# Refining a minibinder against a bacterial CENP-V/GFA domain protein

The site on this bacterial CENP-V/GFA domain-containing protein posed a mixed chemical problem. Exposed backbone groups, which need precisely placed hydrogen-bond partners once water is displaced, lay among greasy, polar and charged side chains.

Target sequence: MSVTTAPFACTYDDGTTGALTEGLEGLNGKRVTQCALSRICGSCGRPLGRPIAFVGSGAEVARNAFHFPPLHLACAEQVVQQVATWQLVTTAGFEFVRPAKQDIDRRPTFEPNSLL

Starting minibinder, 93 residues: MRVQVGNLVAHARRDRRGRLKLAVYAIGAAPPLDTLGAARAALERLRRFRREIWARFPEELRRSPEFRAVYRETFDAEEREYEEEVERRRRAQ

Predicted structure:
């Protein structure tokens, strides 16, 4: 069963949407940055509170560095089910990290950093 | 370096500026802190977690004044947030 509504961070100004896949090819970098700076949910596009959740691959969890932007917990519980290998973490805050020039992965990341 | 006990994680690493950071977060959905009992239980779990993980970090980190300061500051701040939440709930009953 798939979700019929694309997450906010996978929507584009021209009305198209990107697919929610482990490779995150459909992620709109402009919308990701908007989520970080305005502290809005990457799924529903509404303001974040506490707790905040992140979803990502086992590798992202192990590195504590997520590409998908922050989410309400309830939204994250729905989104995490869309990609079988994803895991969910819960936090109260994050650091938004832009890539350095030498980084192979040129996308920014989010680093959860607190419990409450 | 990443240490996990139950669903709680402490992840020590250096940022790009070389500063030592200790991130603490939860795997999975955290239980809600919507009652006094839940808040008190969460604080006790945090305190237990802090006590249990110290020895799991490498000895060279545990001897580092920088790491000791970051560890204390991180966990003192987390405990303070939970203590405030417990007090807030206590006053509301």
């Amino acid at each position: 069963m798939s979700v019929t509504t694309a997450p906010f961070a996978c929507t584009y100004d021209d009305g198209t949407t990107g697919a929610l896949t482990e490779g995150l090819e459909g992620l709109n970098g402009k919308r990701v940055t908007q989520c970080a700076l305005s502290r809005i949910c990457g799924s529903c596009g509404r303001p974040l509170g506490r707790p905040i959740a992140f979803v990502g691959s086992g590798a992202e969890v192990a590195r504590n560095a997520f590409h998908f932007p922050p989410l309400h917990l309830a939204c994250a519980e729905q989104v995490v089910q869309q990609v079988a290998t994803w895991q969910l973490v819960t936090t109260a805050g994050f650091e938004f990290v832009r890539p350095a020039k030498q980084d192979i992965d040129r996308r920014p990341t989010f680093e959860p950093n607190s419990l409450l | 370096m990443r240490v996990q006990v139950g669903n709680l994680v402490a992840h020590a690493r250096r940022d790009r500026r070389g500063r030592l950071k200790l991130a603490v977060y939860a795997i999975g959905a955290a239980p809600p802190l919507d009652t006094l009992g839940a808040a008190r239980a969460a604080l006790e779990r945090l305190r237990r977690f802090r006590r249990e993980i110290w020895a799991r970090f490498p000895e060279e980190l545990r001897r580092s004044p920088e790491f000791r300061a970051v560890y204390r500051e991180t966990f003192d701040a987390e405990e303070r947030e939970y203590e405030e939440e417990v007090e807030r709930r206590r006053r509301a009953q």

The binder's third strand and the following loop paired with the target backbone at Leu88, Thr90 and Ser114. Its second strand faced target Arg63 and Asn64, and its third helix met the target's terminal Leu115 and Leu116.

All structures and changes in binding were computed, not measured. Each round made replacements in the parent sequence, the best binder design up to that point.

1. V24L/G28L appeared to compromise predicted binding, and the parent sequence stayed. Binder Leu24 still touched target Leu115, and binder Leu28 kept glycine's backbone hydrogen bonds, but nearby Ala30 lost its hold on target Thr90. A bulky replacement for glycine may have disturbed that loop.

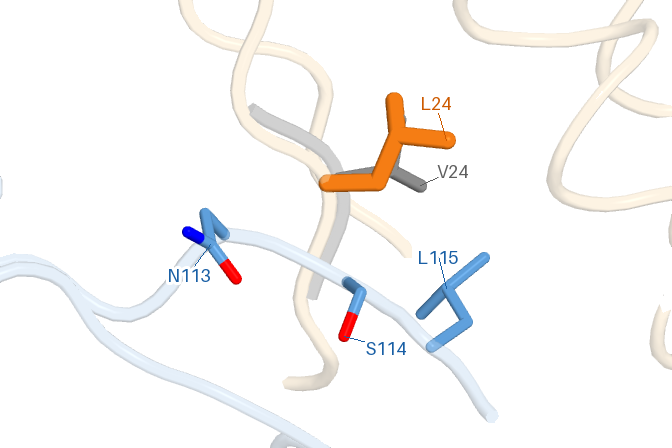
V24L beside target Asn113, Ser114 and Leu115, with the old side chain gray, the new one orange and target residues blue. Here and below, any dashes link polar atoms that lie close in one sampled model; some don't hold up in repeat predictions, and the text doesn't count them.

2. In the Y25S/E78S variant, modelled recognition was essentially intact, and the parent sequence was retained. Binder Tyr25 had rested against target Asn64, Val89 and Pro112, while binder Glu78 had hydrogen-bonded to the backbone of target Leu115 and Leu116. The serines kept little of this, so the contacts did not explain the tolerance.

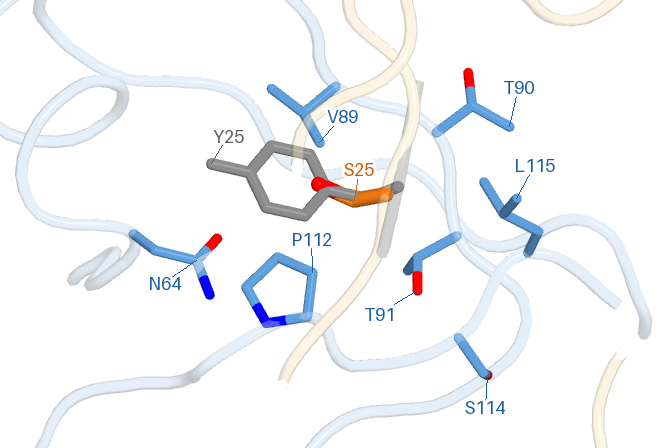
Y25S among target Asn64, Val89 and Pro112.

3. The H11F/Y82F variant's predicted grip was tighter than before, and it became the parent sequence. Like their predecessors, binder Phe11 lay against target Arg63 and Asn64, and binder Phe82 against the terminal leucines. Binder Tyr25 gained a hydrogen bond to target Asn64. Less polar rings may have been easier to bury, though neither was tested alone.

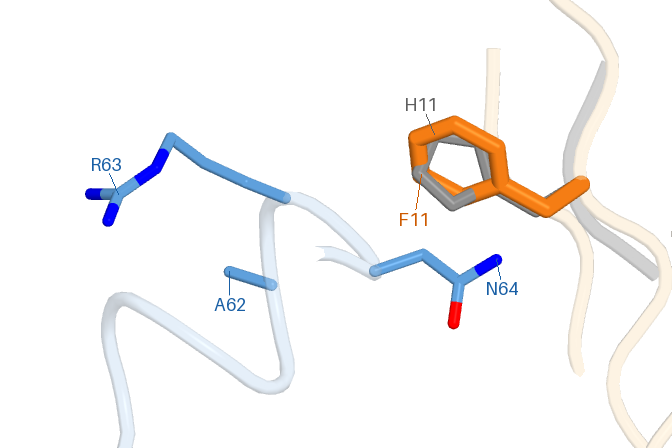
H11F beside target Ala62, Arg63 and Asn64.

4. Weaker binding was computed for A23N/A30K/L46Y, which was dropped. Each replacement added contacts: Asn23 with target Glu111, Lys30 with the target's terminal backbone, and Tyr46, in the first helix, with target Leu115. However, binder Val24 lost backbone bonds to target Asn113 and Leu115, and this poorer strand pairing may have outweighed the additions.

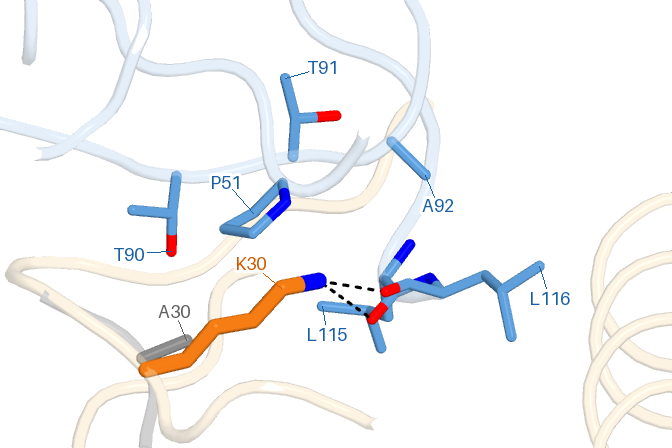
A30K near target Pro51, Thr90, Leu115 and Leu116.

5. For A29P/E81R, the prediction was better binding, and both replacements were carried forward. Binder Pro29 kept alanine's contact with target Leu73 and may have stiffened its loop. Binder Arg81 touched target Leu116 as glutamate had, but also hydrogen-bonded to its backbone, plausibly suiting a positive side chain near a chain end. Either could have helped.

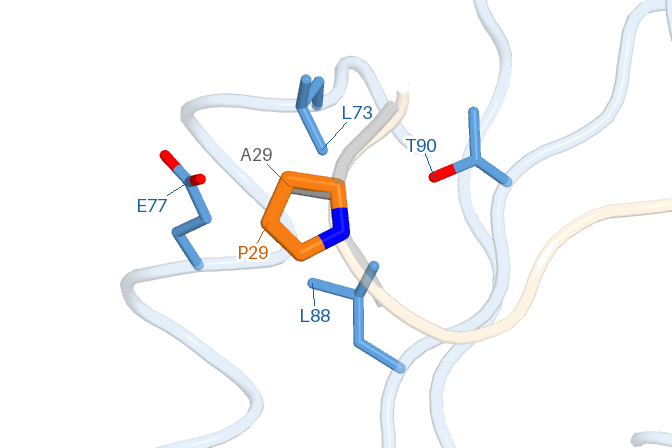
A29P near target Leu73, Leu88 and Thr90.

6. L22F/V24L appeared neutral in the model and was not adopted. On the third strand, Leu22 had only grazed target Asn113, and phenylalanine found no lasting contact. Binder Leu24 preserved valine's packing against target Leu115 but lost the backbone bond to it. This tolerance hinted that G28L was the costlier replacement in round 1.

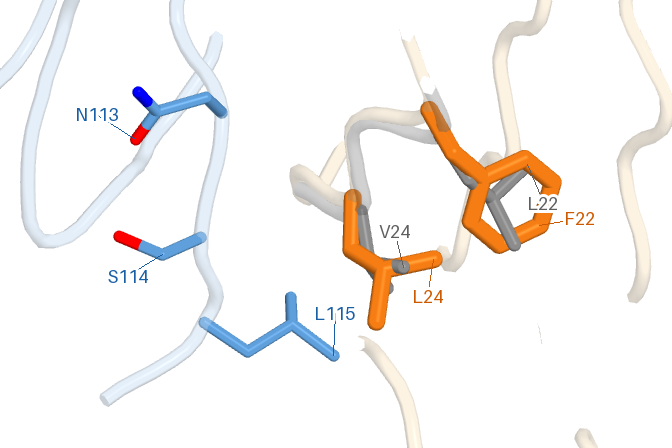
L22F/V24L beside target Asn113, Ser114 and Leu115.

7. In the E78N/R81M variant, predicted recognition was far poorer, so the parent sequence stood. Binder Asn78 still reached the backbone of target Leu115, but both positions lost their hydrogen bonds to target Leu116. Asparagine is shorter than glutamate and methionine lacks arginine's donor groups, which may have loosened the target's tail.

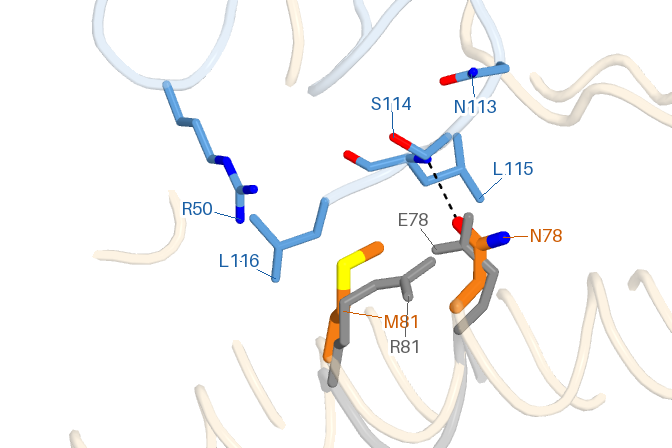
E78N/R81M near target Arg50, Ser114, Leu115 and Leu116.

8. The F11Q/Y25Q variant's modelled grip was much looser, and it was discarded. Binder Gln11 only brushed target Arg63 and Asn64, where phenylalanine had packed. Binder Gln25 kept a hydrogen bond to target Asn64 but left Val89 and Pro112. Flexible amides apparently covered this surface less well than the rings had.

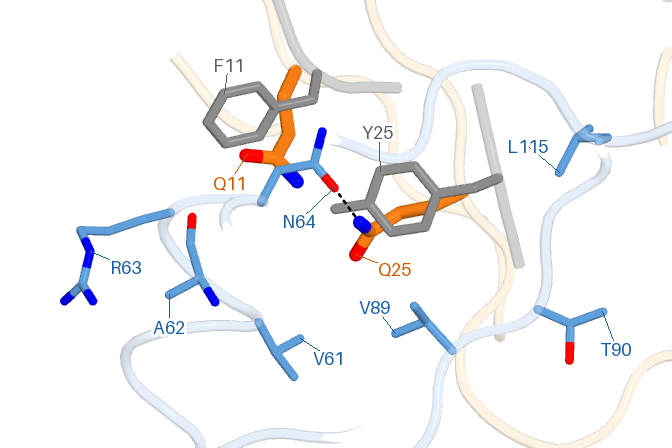
F11Q/Y25Q among target Arg63, Asn64 and Val89.

9. Far weaker binding was computed for A23L/E78R/E85D, which was rejected. Previously, binder Ala23 had touched target Asn113, binder Glu78 had held the target's tail, and binder Glu85 had skimmed target Leu116. The variant could not be placed reliably on the target, so no new contacts could explain the loss.

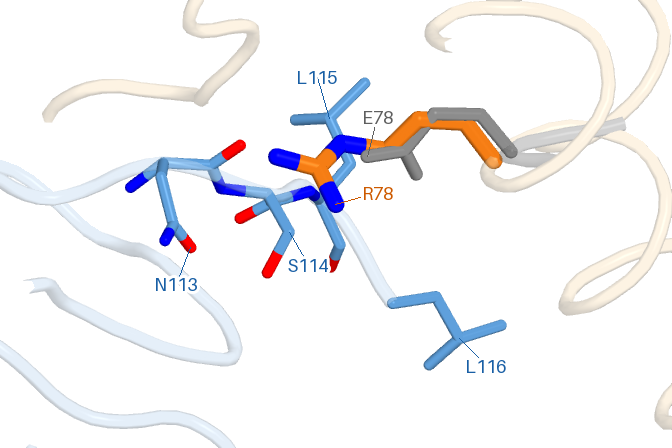
E78R, with the variant laid onto the earlier design's pose, near target Ser114, Leu115 and Leu116.

10. For V24F/Y25E/R81G, the forecast was much worse binding, and the parent sequence remained. Binder Phe24 touched more of the target's tail than valine had, but binder Glu25 retained only target Val89, and binder Gly81 all but released target Leu116. Lost packing, a charge beside a greasy residue and a helix-weakening glycine were all plausible costs.

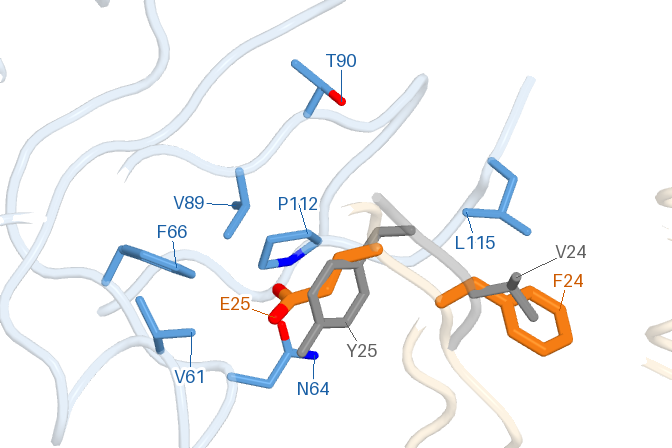
V24F/Y25E among target Asn64, Val89, Pro112 and Leu115.

11. Y25R/I27P appeared to leave predicted binding unchanged and was not kept. Binder Arg25 preserved tyrosine's contacts with target Val89 and Pro112, and hydrogen-bonded to target Asn64 and the Val61 backbone. Its long stem and polar tip seemed a workable substitute. Binder Pro27, like isoleucine, scarcely met the target, although neighboring backbone bonds rearranged.

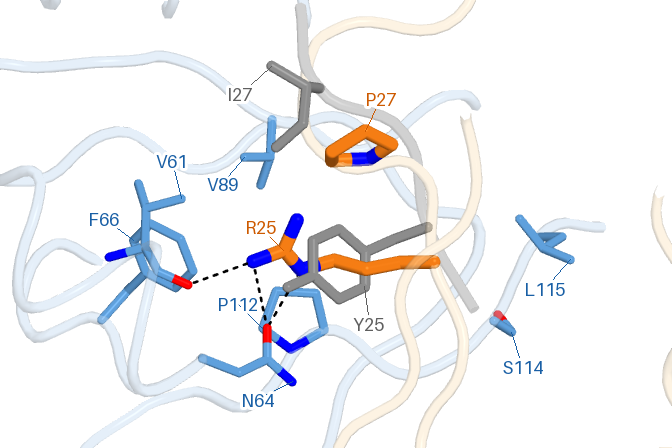
Y25R/I27P among target Val61, Asn64, Val89 and Pro112.

12. In the V9A/I27V/I53V variant, computed recognition was better, making it the parent sequence. Binder positions 9, in the second strand, and 53, in the first helix, had no persistent target contact before or after, and position 27 stayed marginal. Elsewhere, binder Arg2 settled against target Val61, and binder Ala26 against target Thr90. Smaller side chains may have adjusted the fold, but their own contacts offered no explanation.

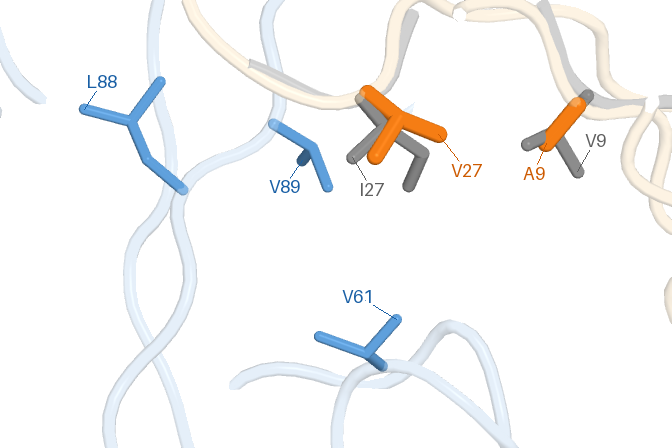
V9A/I27V with target Val61, Leu88 and Val89.

13. The A9V/A23G/E78L variant's expected grip was far looser, and it was set aside. Restored Val9 stayed off the interface, while binder Gly23 nearly lost alanine's contact with target Asn113. Binder Leu78 touched target Leu115 but could not reproduce glutamate's hydrogen bonds. That loss or a more flexible third strand may have contributed.

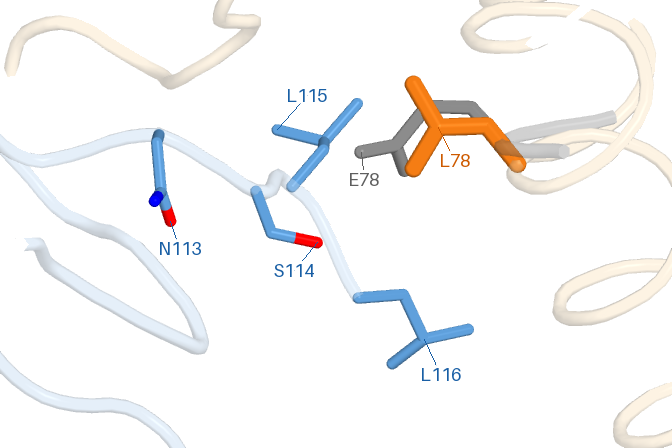
E78L beside target Ser114, Leu115 and Leu116.

14. Weaker binding was computed for R16L/Y25R, leaving the parent sequence in place. In a binder loop, Leu16 exchanged arginine's hydrogen bond to the target Arg98 backbone for contact with target Ala100. Binder Arg25 behaved much as in round 11, which cast suspicion on R16L, although the surrounding sequence differed.

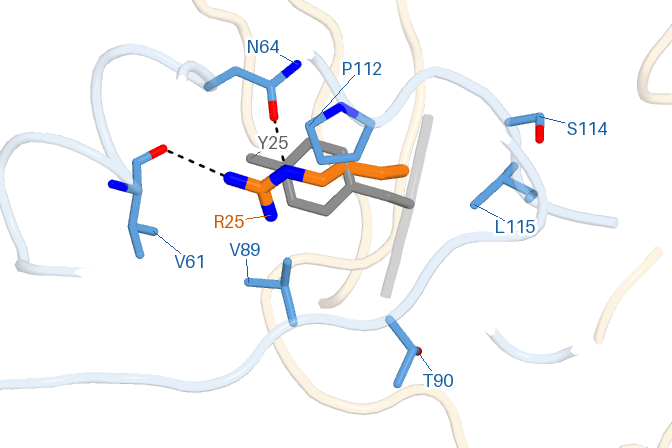
Y25R among target Val61, Asn64, Val89 and Pro112.

15. For R2H/V24S/E78M, the prediction was much worse binding, and nothing was carried forward. In the first strand, His2 largely gave up arginine's contact with target Val61 and Ala62. Binder Ser24 and Met78 still touched target Leu115, but neither bonded to its backbone any longer. The damage could have come from several places.

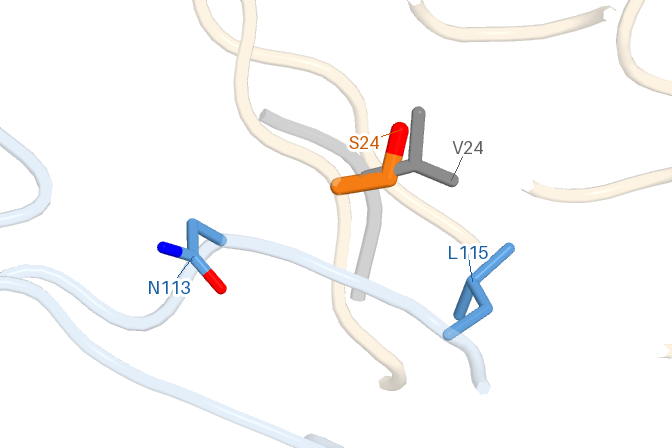
V24S beside target Asn113 and Leu115.

16. F11E/F82Y appeared to compromise modelled binding severely and was dropped. Binder Glu11 hydrogen-bonded to target Asn64 but lost phenylalanine's packing against target Arg63, and formed no salt bridge with it. Binder Tyr82 kept its contacts with the terminal leucines. An opposite charge was apparently a poor substitute for a ring beside this arginine.

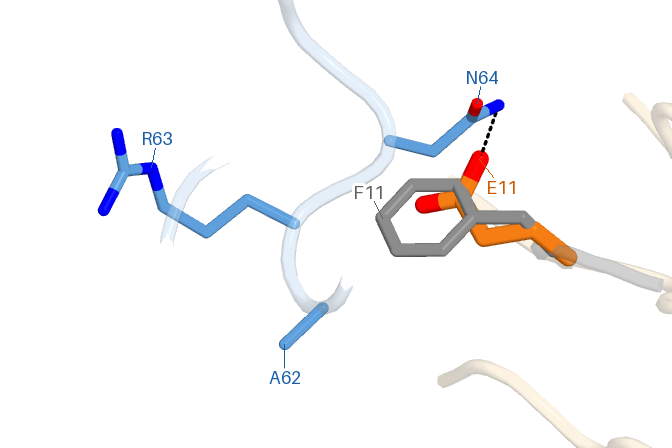
F11E beside target Ala62, Arg63 and Asn64.

17. In the R16K/E78F variant, predicted recognition was poorer, and the parent sequence stayed. Binder Lys16 kept the positive charge but lost the bond to the target Arg98 backbone. Binder Phe78 retained only contact with target Ser114, without glutamate's bonds to the terminal leucines. Either polar loss could have mattered.

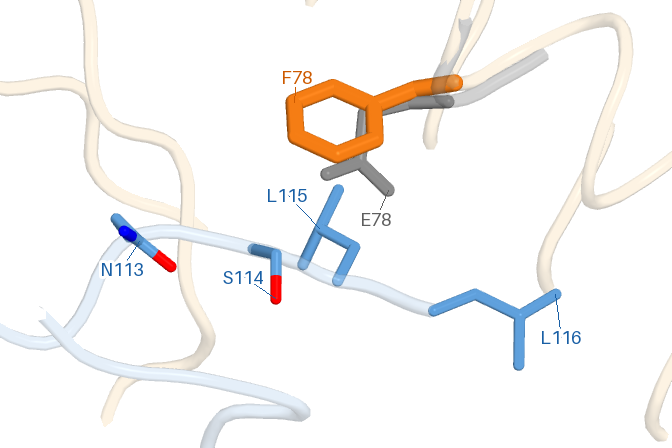
E78F beside target Ser114, Leu115 and Leu116.

18. The T35S/F82Y variant's computed grip was about as tight as before, and it was not adopted. Binder loop position 35 had no lasting target contact with either residue, and Tyr82 covered target Leu115 and Leu116 as phenylalanine had. The hydroxyl seemed unimportant, suggesting that position 11 mattered more in rounds 3 and 16, though it was never changed alone.

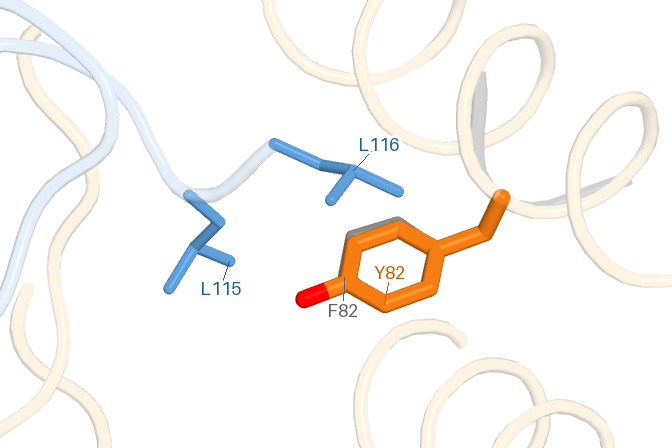
F82Y beside target Leu115 and Leu116.

The best design came from round 12 and carried V9A/H11F/I27V/A29P/I53V/E81R/Y82F. Its predicted binding was far better than that of the starting design, and its interface was modelled with confidence.

Final sequence: MRVQVGNLAAFARRDRRGRLKLAVYAVGPAPPLDTLGAARAALERLRRFRREVWARFPEELRRSPEFRAVYRETFDAEERRFEEEVERRRRAQ

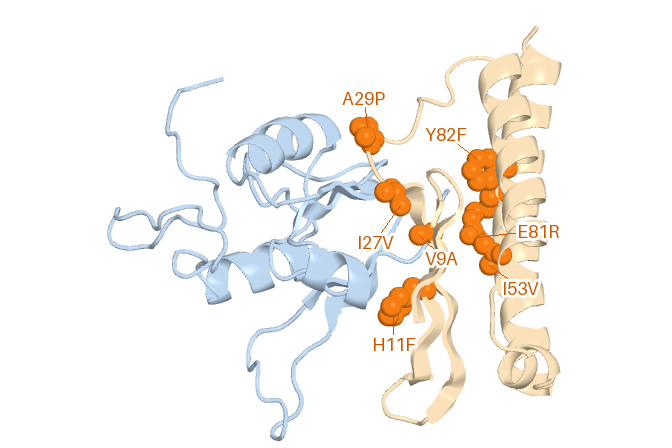
The whole final complex, with the target pale blue, the binder pale orange and side chains that differ from the start as orange spheres.

The predictions favored a binder that paired with the target backbone through Val24, Ala26 and Gly28, and surrounded target Leu115 and Leu116 with its own Leu8, Val24, Leu33 and either phenylalanine or tyrosine at position 82. They also favored phenylalanine at binder position 11 against target Arg63 and Asn64, arginines at binder positions 16 and 81 reaching the target backbone, and proline at 29. Smaller side chains at 9, 27 and 53 were favored as a group. Because replacements always came together, each individual preference remained an inference.

At binder position 25, tyrosine or arginine spanned target Asn64, Val89 and Pro112, and at 78, glutamate bonded to the target's tail. Neither position's contacts seemed indispensable, since serines at both together were tolerated, although every other replacement at 78 occurred in a poorer variant. The predictions also argued against glutamine or glutamate at 11 and 25, bulk at 28, replacing Ala23, and adding side-chain contacts at the expense of backbone pairing.